A tryptophan lies at one edge of a largely helical binding site on the target, the type IV secretion system coupling protein TraD DNA-binding domain-containing protein from Acidithiobacillus thiooxidans. The binder is an 86-residue minibinder. All structures here are models, and every verdict on binding is a prediction drawn from them, not a measurement.

Target sequence: MENINQSTQHHAESLARQLIPNNGEDPFWVIGARRLTAAIISDMDKKQGETWGFPQLQERANAVLADADTLKRIVQSEDPEAITLISGYPDSLTAKSICVTMLAHLNRRFNSVGYRGTARHAD

Starting binder sequence: SERERVRRKIERADKFLNFLLRVMREGTVTEEDIDDFADLFDFLRDDLGYTEAEVEELKSADVDSLGLAVPAIYQQLREEEEELSQ

Predicted structure:
Amino acid sequence: MENINQSTQHHAESLARQLIPNNGEDPFWVIGARRLTAAIISDMDKKQGETWGFPQLQERANAVLADADTLKRIVQSEDPEAITLISGYPDSLTAKSICVTMLAHLNRRFNSVGYRGTARHAD
Amino acid sequence: SERERVRRKIERADKFLNFLLRVMREGTVTEEDIDDFADLFDFLRDDLGYTEAEVEELKSADVDSLGLAVPAIYQQLREEEEELSQ
Repeated sequence: MENINQSTQHHAESLARQLIPNNGEDPFWVIGARRLTAAIISDMDKKQGETWGFPQLQERANAVLADADTLKRIVQSEDPEAITLISGYPDSLTAKSICVTMLAHLNRRFNSVGYRGTARHAD
Repeated sequence: SERERVRRKIERADKFLNFLLRVMREGTVTEEDIDDFADLFDFLRDDLGYTEAEVEELKSADVDSLGLAVPAIYQQLREEEEELSQ
């Protein structure tokens, strides 16, 4: 008999791979970013159902990364084997680099087609 | 010393990582942030050996594209540090 939690995890992992494709980056960063994203997706699915869209995912990811305790709770609950990737967050360069990789991929999904006005402004 | 120079580069990379992560989370660039971006591009050119063409390409990119460069910068500095330990 199929476990409902396994079906939910499969959905979250599949979506994370779509959002964070291999683009020639070192696999360590991409795999880590996918695991964090899938954990956040799985947590959202349990709390809000599967009717949220990408803007809600982006907003949730931003909120989770602003609070290390929340990030650790979600990862521990949804993908406990991934806790070592973020155990030193926000002080760890490795953990921060994984988080930046995740945000870069998520942000490009919403901003890949247009100018955002006040964001992403560089000299 | 060369080892101390690499350690200072790692410290600067950590500061830029914090800066980029905040801007990426907030989605807003303020007037105060302009100096930090200028410092980042100077760091890439002066300390990491990026060419003017490479820097100009990154300047035309959005912040998320700079974020995708972070793991490569970190990995490069780690390799430099390891070479000095041998």

On the binder's first helix, D14 and N18 engage target K96, while L17, L21 and M24 gather around target V100, and R25 reaches target N62. On its fourth helix, D64 and L68 meet target A104, and P71 and Y74 meet the tryptophan, target W29. Each round changes the baseline, the best design so far, which at first is this starting binder.

Incorporating L21A/R25M/D64G in the opening round is predicted to reduce affinity. Alanine gives up the leucine's packing against target Y89 and V100, and glycine loses the aspartate's hydrogen bond to target N107. Methionine preserves the arginine's contacts, so the two shortened side chains are the likelier cause.

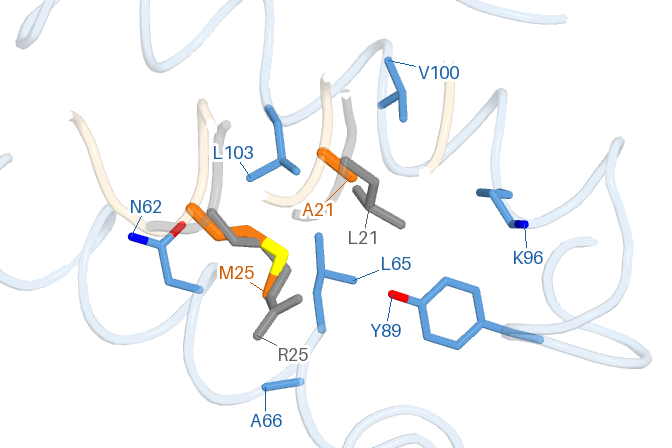
R25M and L21A near target N62, Y89 and V100, with old side chains gray, new ones orange and target residues blue. Here and below, any dashes link polar atoms that lie close in one sampled model; a bond that most other predictions lack is treated as absent in the text.

In the D14T/F37E/L68A variant, the binder's predicted hold on the target is much weaker. Threonine cannot form the salt bridge to target K96, and alanine is too short to fill the leucine's place against target A104, H105 and R108. Position 37, in the second helix, has no lasting contact either way. Both interface helices lose support, which may explain the size of the drop.

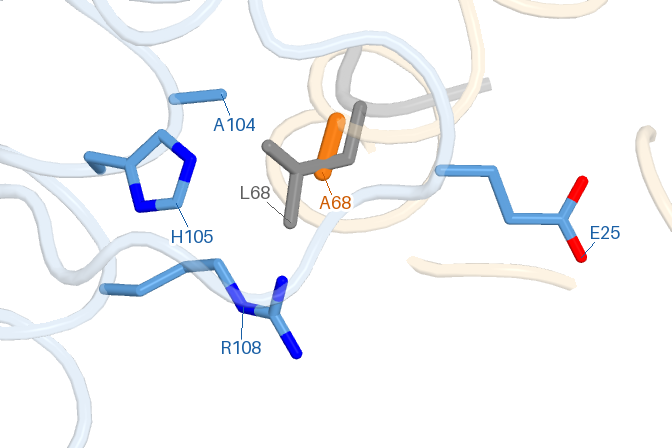
L68A beside target A104, H105 and R108.

Now, when it comes to R25H/A38K, predicted binding stays about where it was, and the baseline is retained. Histidine hydrogen-bonds to target N62 but leaves L65 and A66, and the binder shifts. The new polar contact may offset the lost packing. Binder K38 does not engage the target.

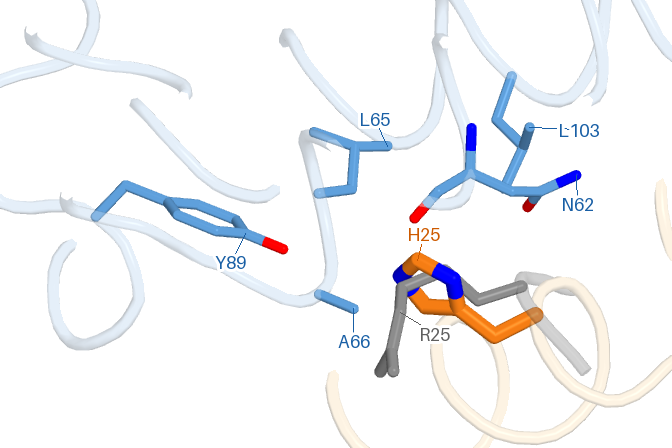
R25H with target N62, L65 and A66.

M24W/V29H/F37V renders the binder far less potent at binding in the model. Tryptophan still covers target V100, L103 and A104, but the backbone hydrogen bond to target N107 disappears and the binder moves, breaking bonds to target N62 and T94. The rigid ring may be too bulky here. Positions 29 and 37 make no lasting target contact but could affect the fold.

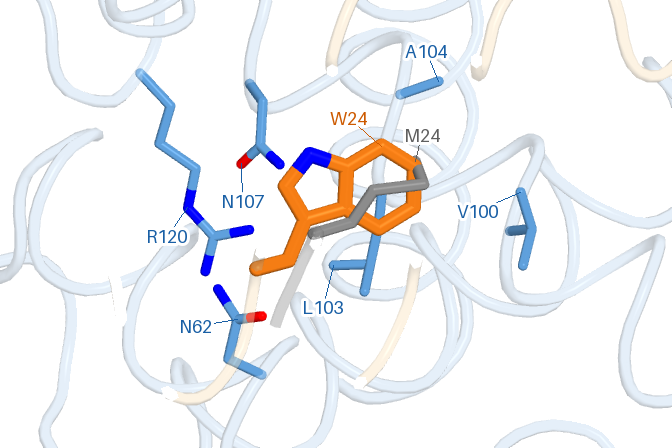
M24W among target V100, L103, A104 and N107.

Incorporating N18D/M24L/E56Q is expected to lower affinity. Aspartate turns the hydrogen bond with target K96 into a salt bridge, leucine reproduces the methionine's contacts, and position 56, in the third helix, stays off the interface. The contacts do not explain this decline.

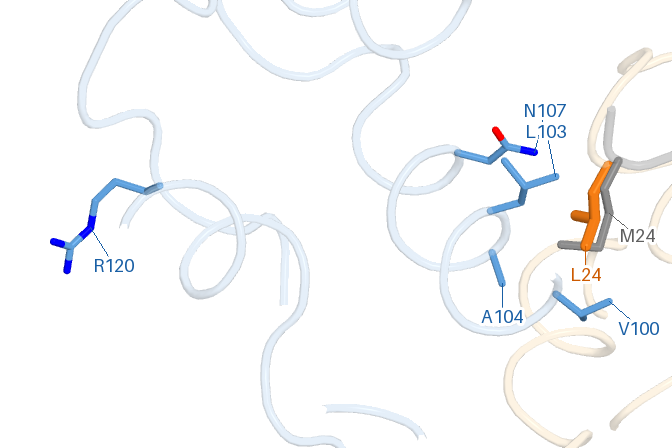
M24L near target V100, L103 and A104.

In the D14E/L68M/Y74H variant, the modeled hold is weaker. Methionine keeps the leucine's partners, and histidine retains the tyrosine's packing and hydrogen bond to target T94. The clearest loss is at position 14, where glutamate drops the salt bridge to target K96. Keeping a charge while lengthening its side chain need not preserve an ion pair.

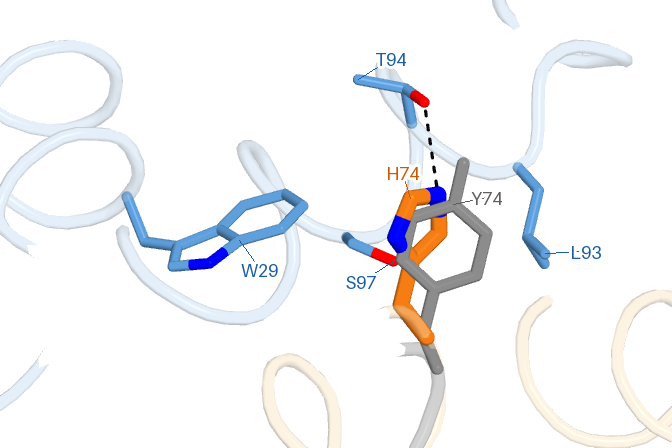
Y74H beside target W29, L93 and T94.

With L21A/M24K/V63M, predicted binding gets much worse, and the binder cannot be placed on the target with confidence. The new contacts are therefore unknown. Plausibly, trimming L21 while putting a charge in place of M24 spoils the nonpolar face that covers target V100. The original V63 has no lasting target contact.

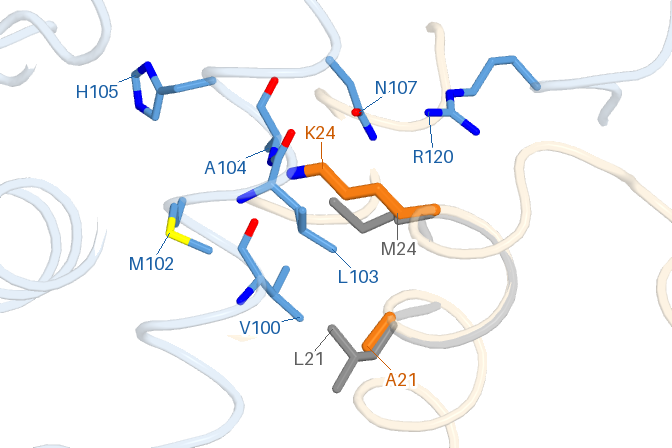
M24K and L21A, laid onto the earlier design's pose, near target V100, L103 and A104.

L17E/V23Y/T28S makes the binder a far less potent partner in the prediction. Glutamate gains a hydrogen bond to target S97 but abandons V100, and the binder shifts. Placing a carboxylate in a nonpolar cluster probably costs more than that bond repays. Binder Y23 only grazes target R116, and loop position 28 stays clear.

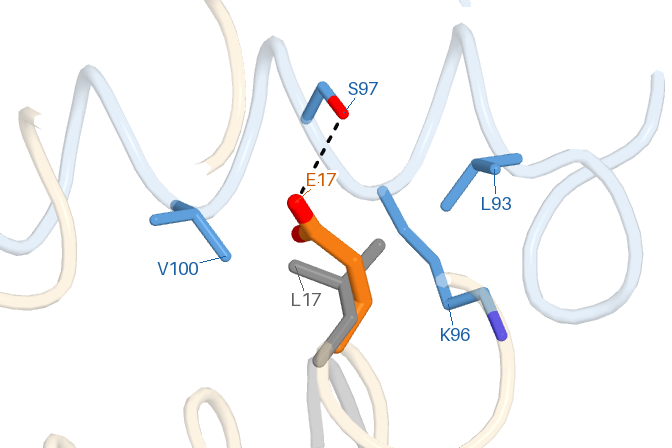
L17E with target L93, K96, S97 and V100.

Incorporating L21A/K59Y/Q75M is predicted to leave affinity roughly unaltered, so the starting binder remains the baseline. Alanine again loses packing against target Y89 and V100. However, methionine settles against target D26 and W29, which the glutamine only brushes, and tyrosine lightly reaches target Y115 and R116. Either L21 matters less than earlier rounds suggest, or these gains compensate.

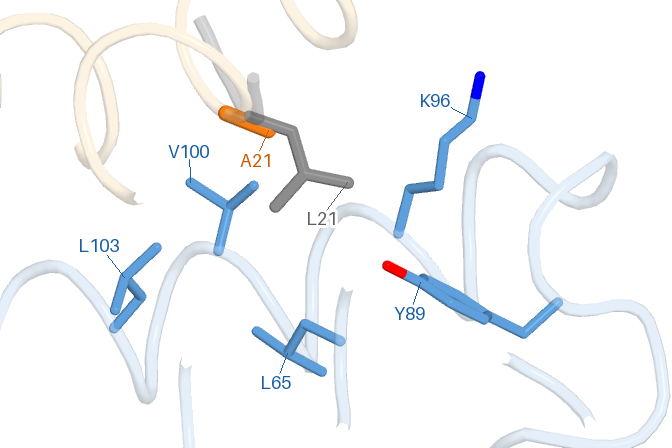
L21A near target Y89, V100 and L103.

In the D14E/L17G/D62R variant, the computed hold is weaker. Glutamate again lacks the salt bridge to target K96. Glycine removes the leucine's packing against target L93, K96 and V100 and may loosen the helix. The new arginine, in a binder loop, merely skims the target loop from S112 to Y115, apparently too little to compensate.

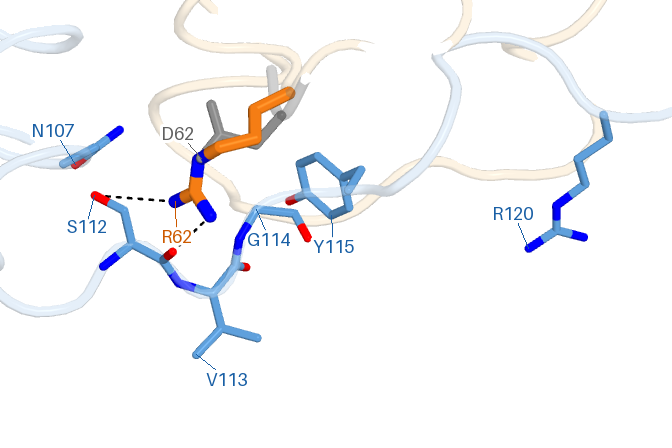
D62R beside target N107 and the loop from S112 to Y115.

When it comes to L21H/F37Y/D64N, predicted binding gets far worse. Histidine adds a hydrogen bond to target Y89, asparagine keeps the one to target N107, and position 37 stays out of contact, but binder Y74 loses its bond to target T94. The contacts explain little of so large a fall, although a polar ring against target V100 may be costly.

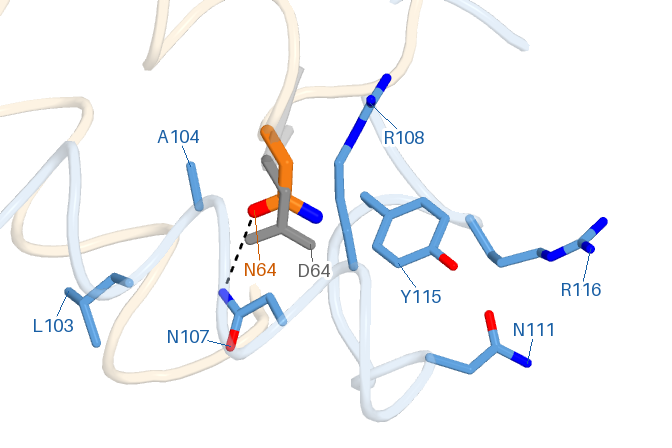
D64N with target A104, N107 and R108.

R25A/V63D leaves the binder much less potent in the model. Alanine still touches target N62 but loses the backbone hydrogen bond and the reach to L65 and A66, and the binder shifts. Since histidine also leaves those two residues with little effect, the lost bond may matter more. Alternatively, the new charge at position 63, which has no lasting target contact, may disturb the fold.

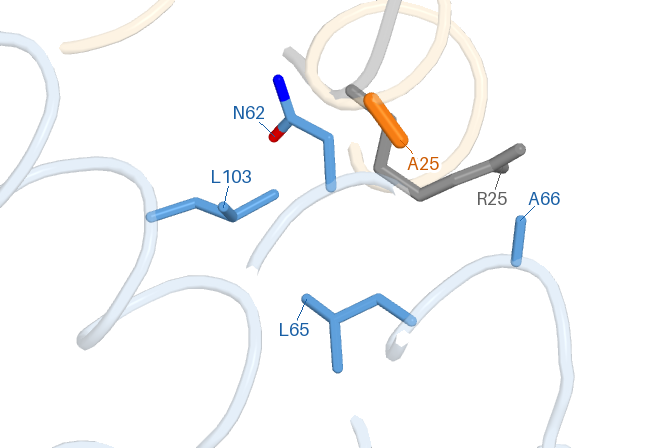
R25A near target N62, L65 and A66.

Incorporating F41P/Y74H is predicted to reduce affinity sharply. Histidine stays against target W29 and L93 but this time makes no hydrogen bond to T94, and binder M24 loses its bond to target N107. Position 41 is off the interface, yet proline lacks the backbone NH that a helix needs and may distort the second helix.

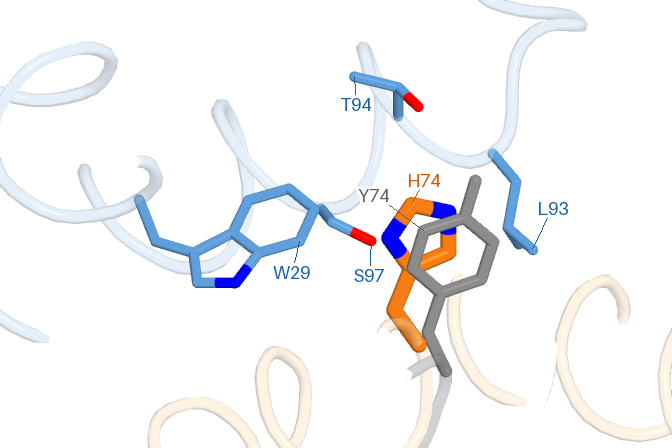
Y74H among target W29, L93, T94 and S97.

In the L68Y/P71I variant, the expected hold is far weaker. Tyrosine adds hydrogen bonds to target H105 and R108, and isoleucine extends the proline's contact with W29 to target S97 and V100. Only the packing of binder D64 against target N107 is lost. Crowding or a poorly accommodated hydroxyl is possible, but the contacts do not account for the result.

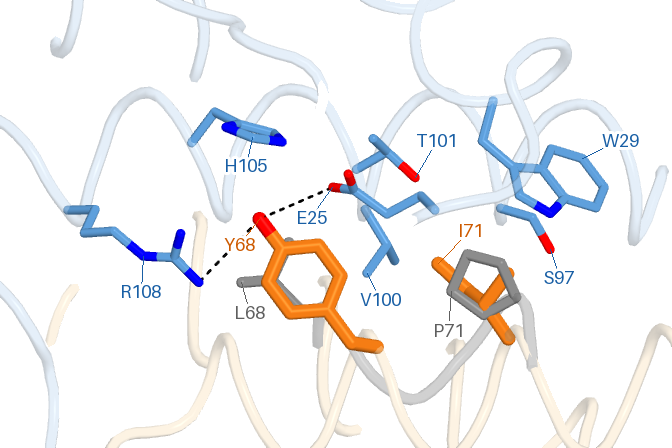
L68Y and P71I with target W29, S97, V100, H105 and R108.

Now, with D64A/L68F, predicted binding gets better, and this variant becomes the baseline. Phenylalanine lays a ring against target A104, H105 and R108, without tyrosine's hydroxyl. Alanine gives up the bond to target N107 but, unlike glycine, keeps firm contact with A104 and favors a helix. Binder D62 also gains a salt bridge to target R108. A snugger nonpolar fit is a reasonable inference, though neither change is tested alone.

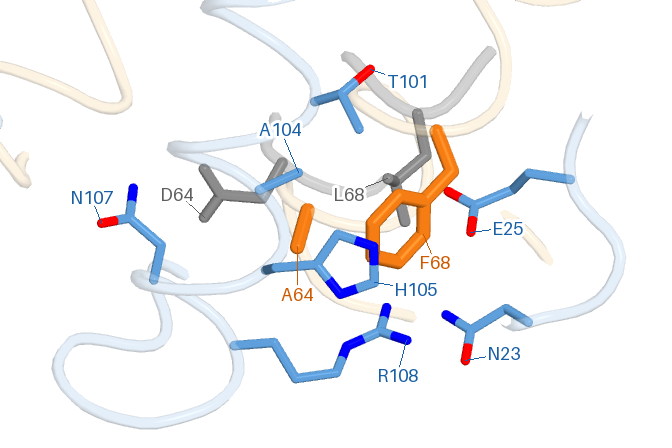
L68F and D64A beside target A104, H105, N107 and R108.

F37H/Q75R renders this baseline far less potent at binding in the prediction. In the baseline, binder F37 now rests against target Y115, and Q75 hydrogen-bonds to target D26 and W29. Neither replacement keeps those contacts, and the binder shifts. Arginine might seem a natural partner for D26, but no salt bridge forms, perhaps because its length suits the space poorly.

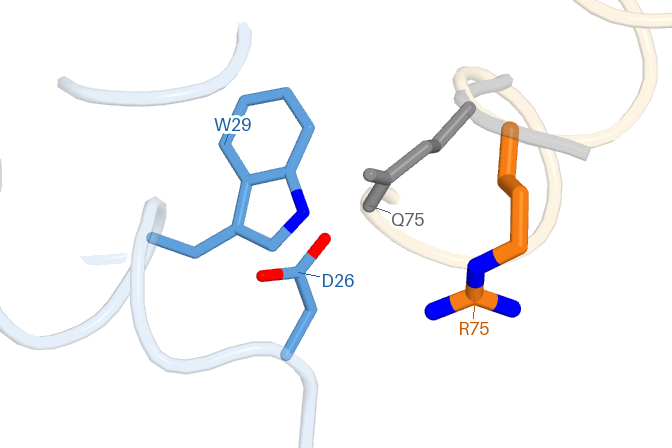
Q75R near target D26 and W29.

Incorporating R25M/I34F/P71V into the D64A/L68F baseline is predicted to boost affinity, and all three changes are kept. Methionine retains the backbone bond to target N62 and the packing against L65 and A66, without a charge. Phenylalanine, in the second helix, rests on target T118, which isoleucine only grazes. Valine keeps the proline's current partners, target W29, S97 and V100, while restoring a backbone NH, and is smaller than the isoleucine tried earlier. Any of these could contribute.

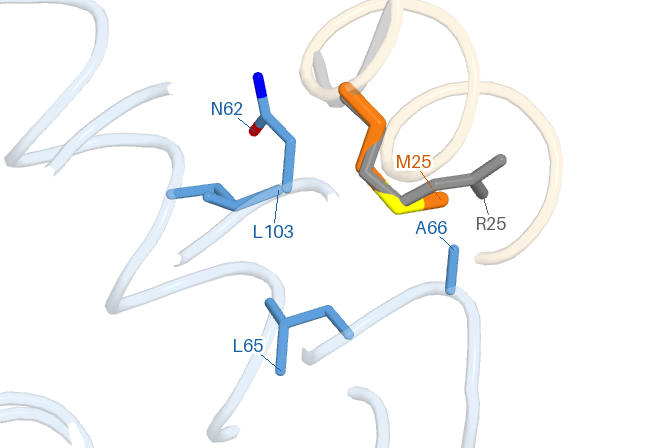
R25M with target N62, L65 and A66.

The best design is thus R25M/I34F/D64A/L68F/P71V, with a confidently modeled interface and far better predicted binding than the start.

Final binder sequence: SERERVRRKIERADKFLNFLLRVMMEGTVTEEDFDDFADLFDFLRDDLGYTEAEVEELKSADVASLGFAVVAIYQQLREEEEELSQ

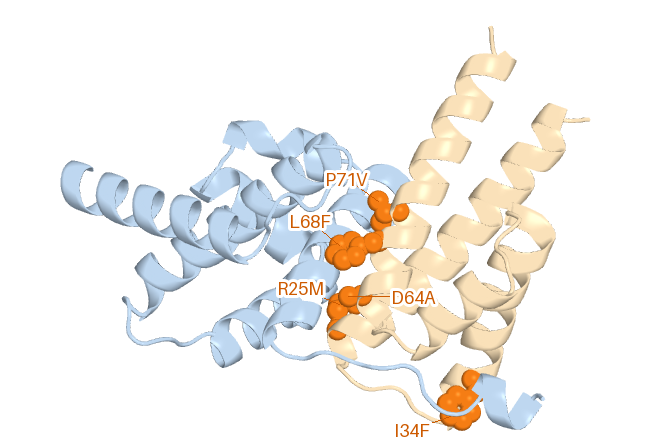
The final complex, with the target pale blue, the binder pale orange and side chains that differ from the start as orange spheres.

For this target, the predictions favor a nonpolar center on two binder helices. L17, L21, M24 and V71 surround target V100, while a small A64 and an aromatic F68 cover target A104. M25 spans target N62, L65 and A66, and phenylalanines at 34, 37 and 41 extend the interface to target T118 and Y115. Around this center they favor well-placed polar groups: binder D14 and N18 for target K96, D62 for R108, Y74 for T94, and Q75 for D26 and W29.

Because the changes come in groups, these preferences are inferences. The predictions argue against charged or polar residues at binder positions 17, 21 and 24, tryptophan at 24, alanine at 25 or 68, arginine at 75, proline within the second helix, and losing the salt bridge at 14. They also give no assurance that an extra hydrogen bond helps, since several variants gain one and still fare worse.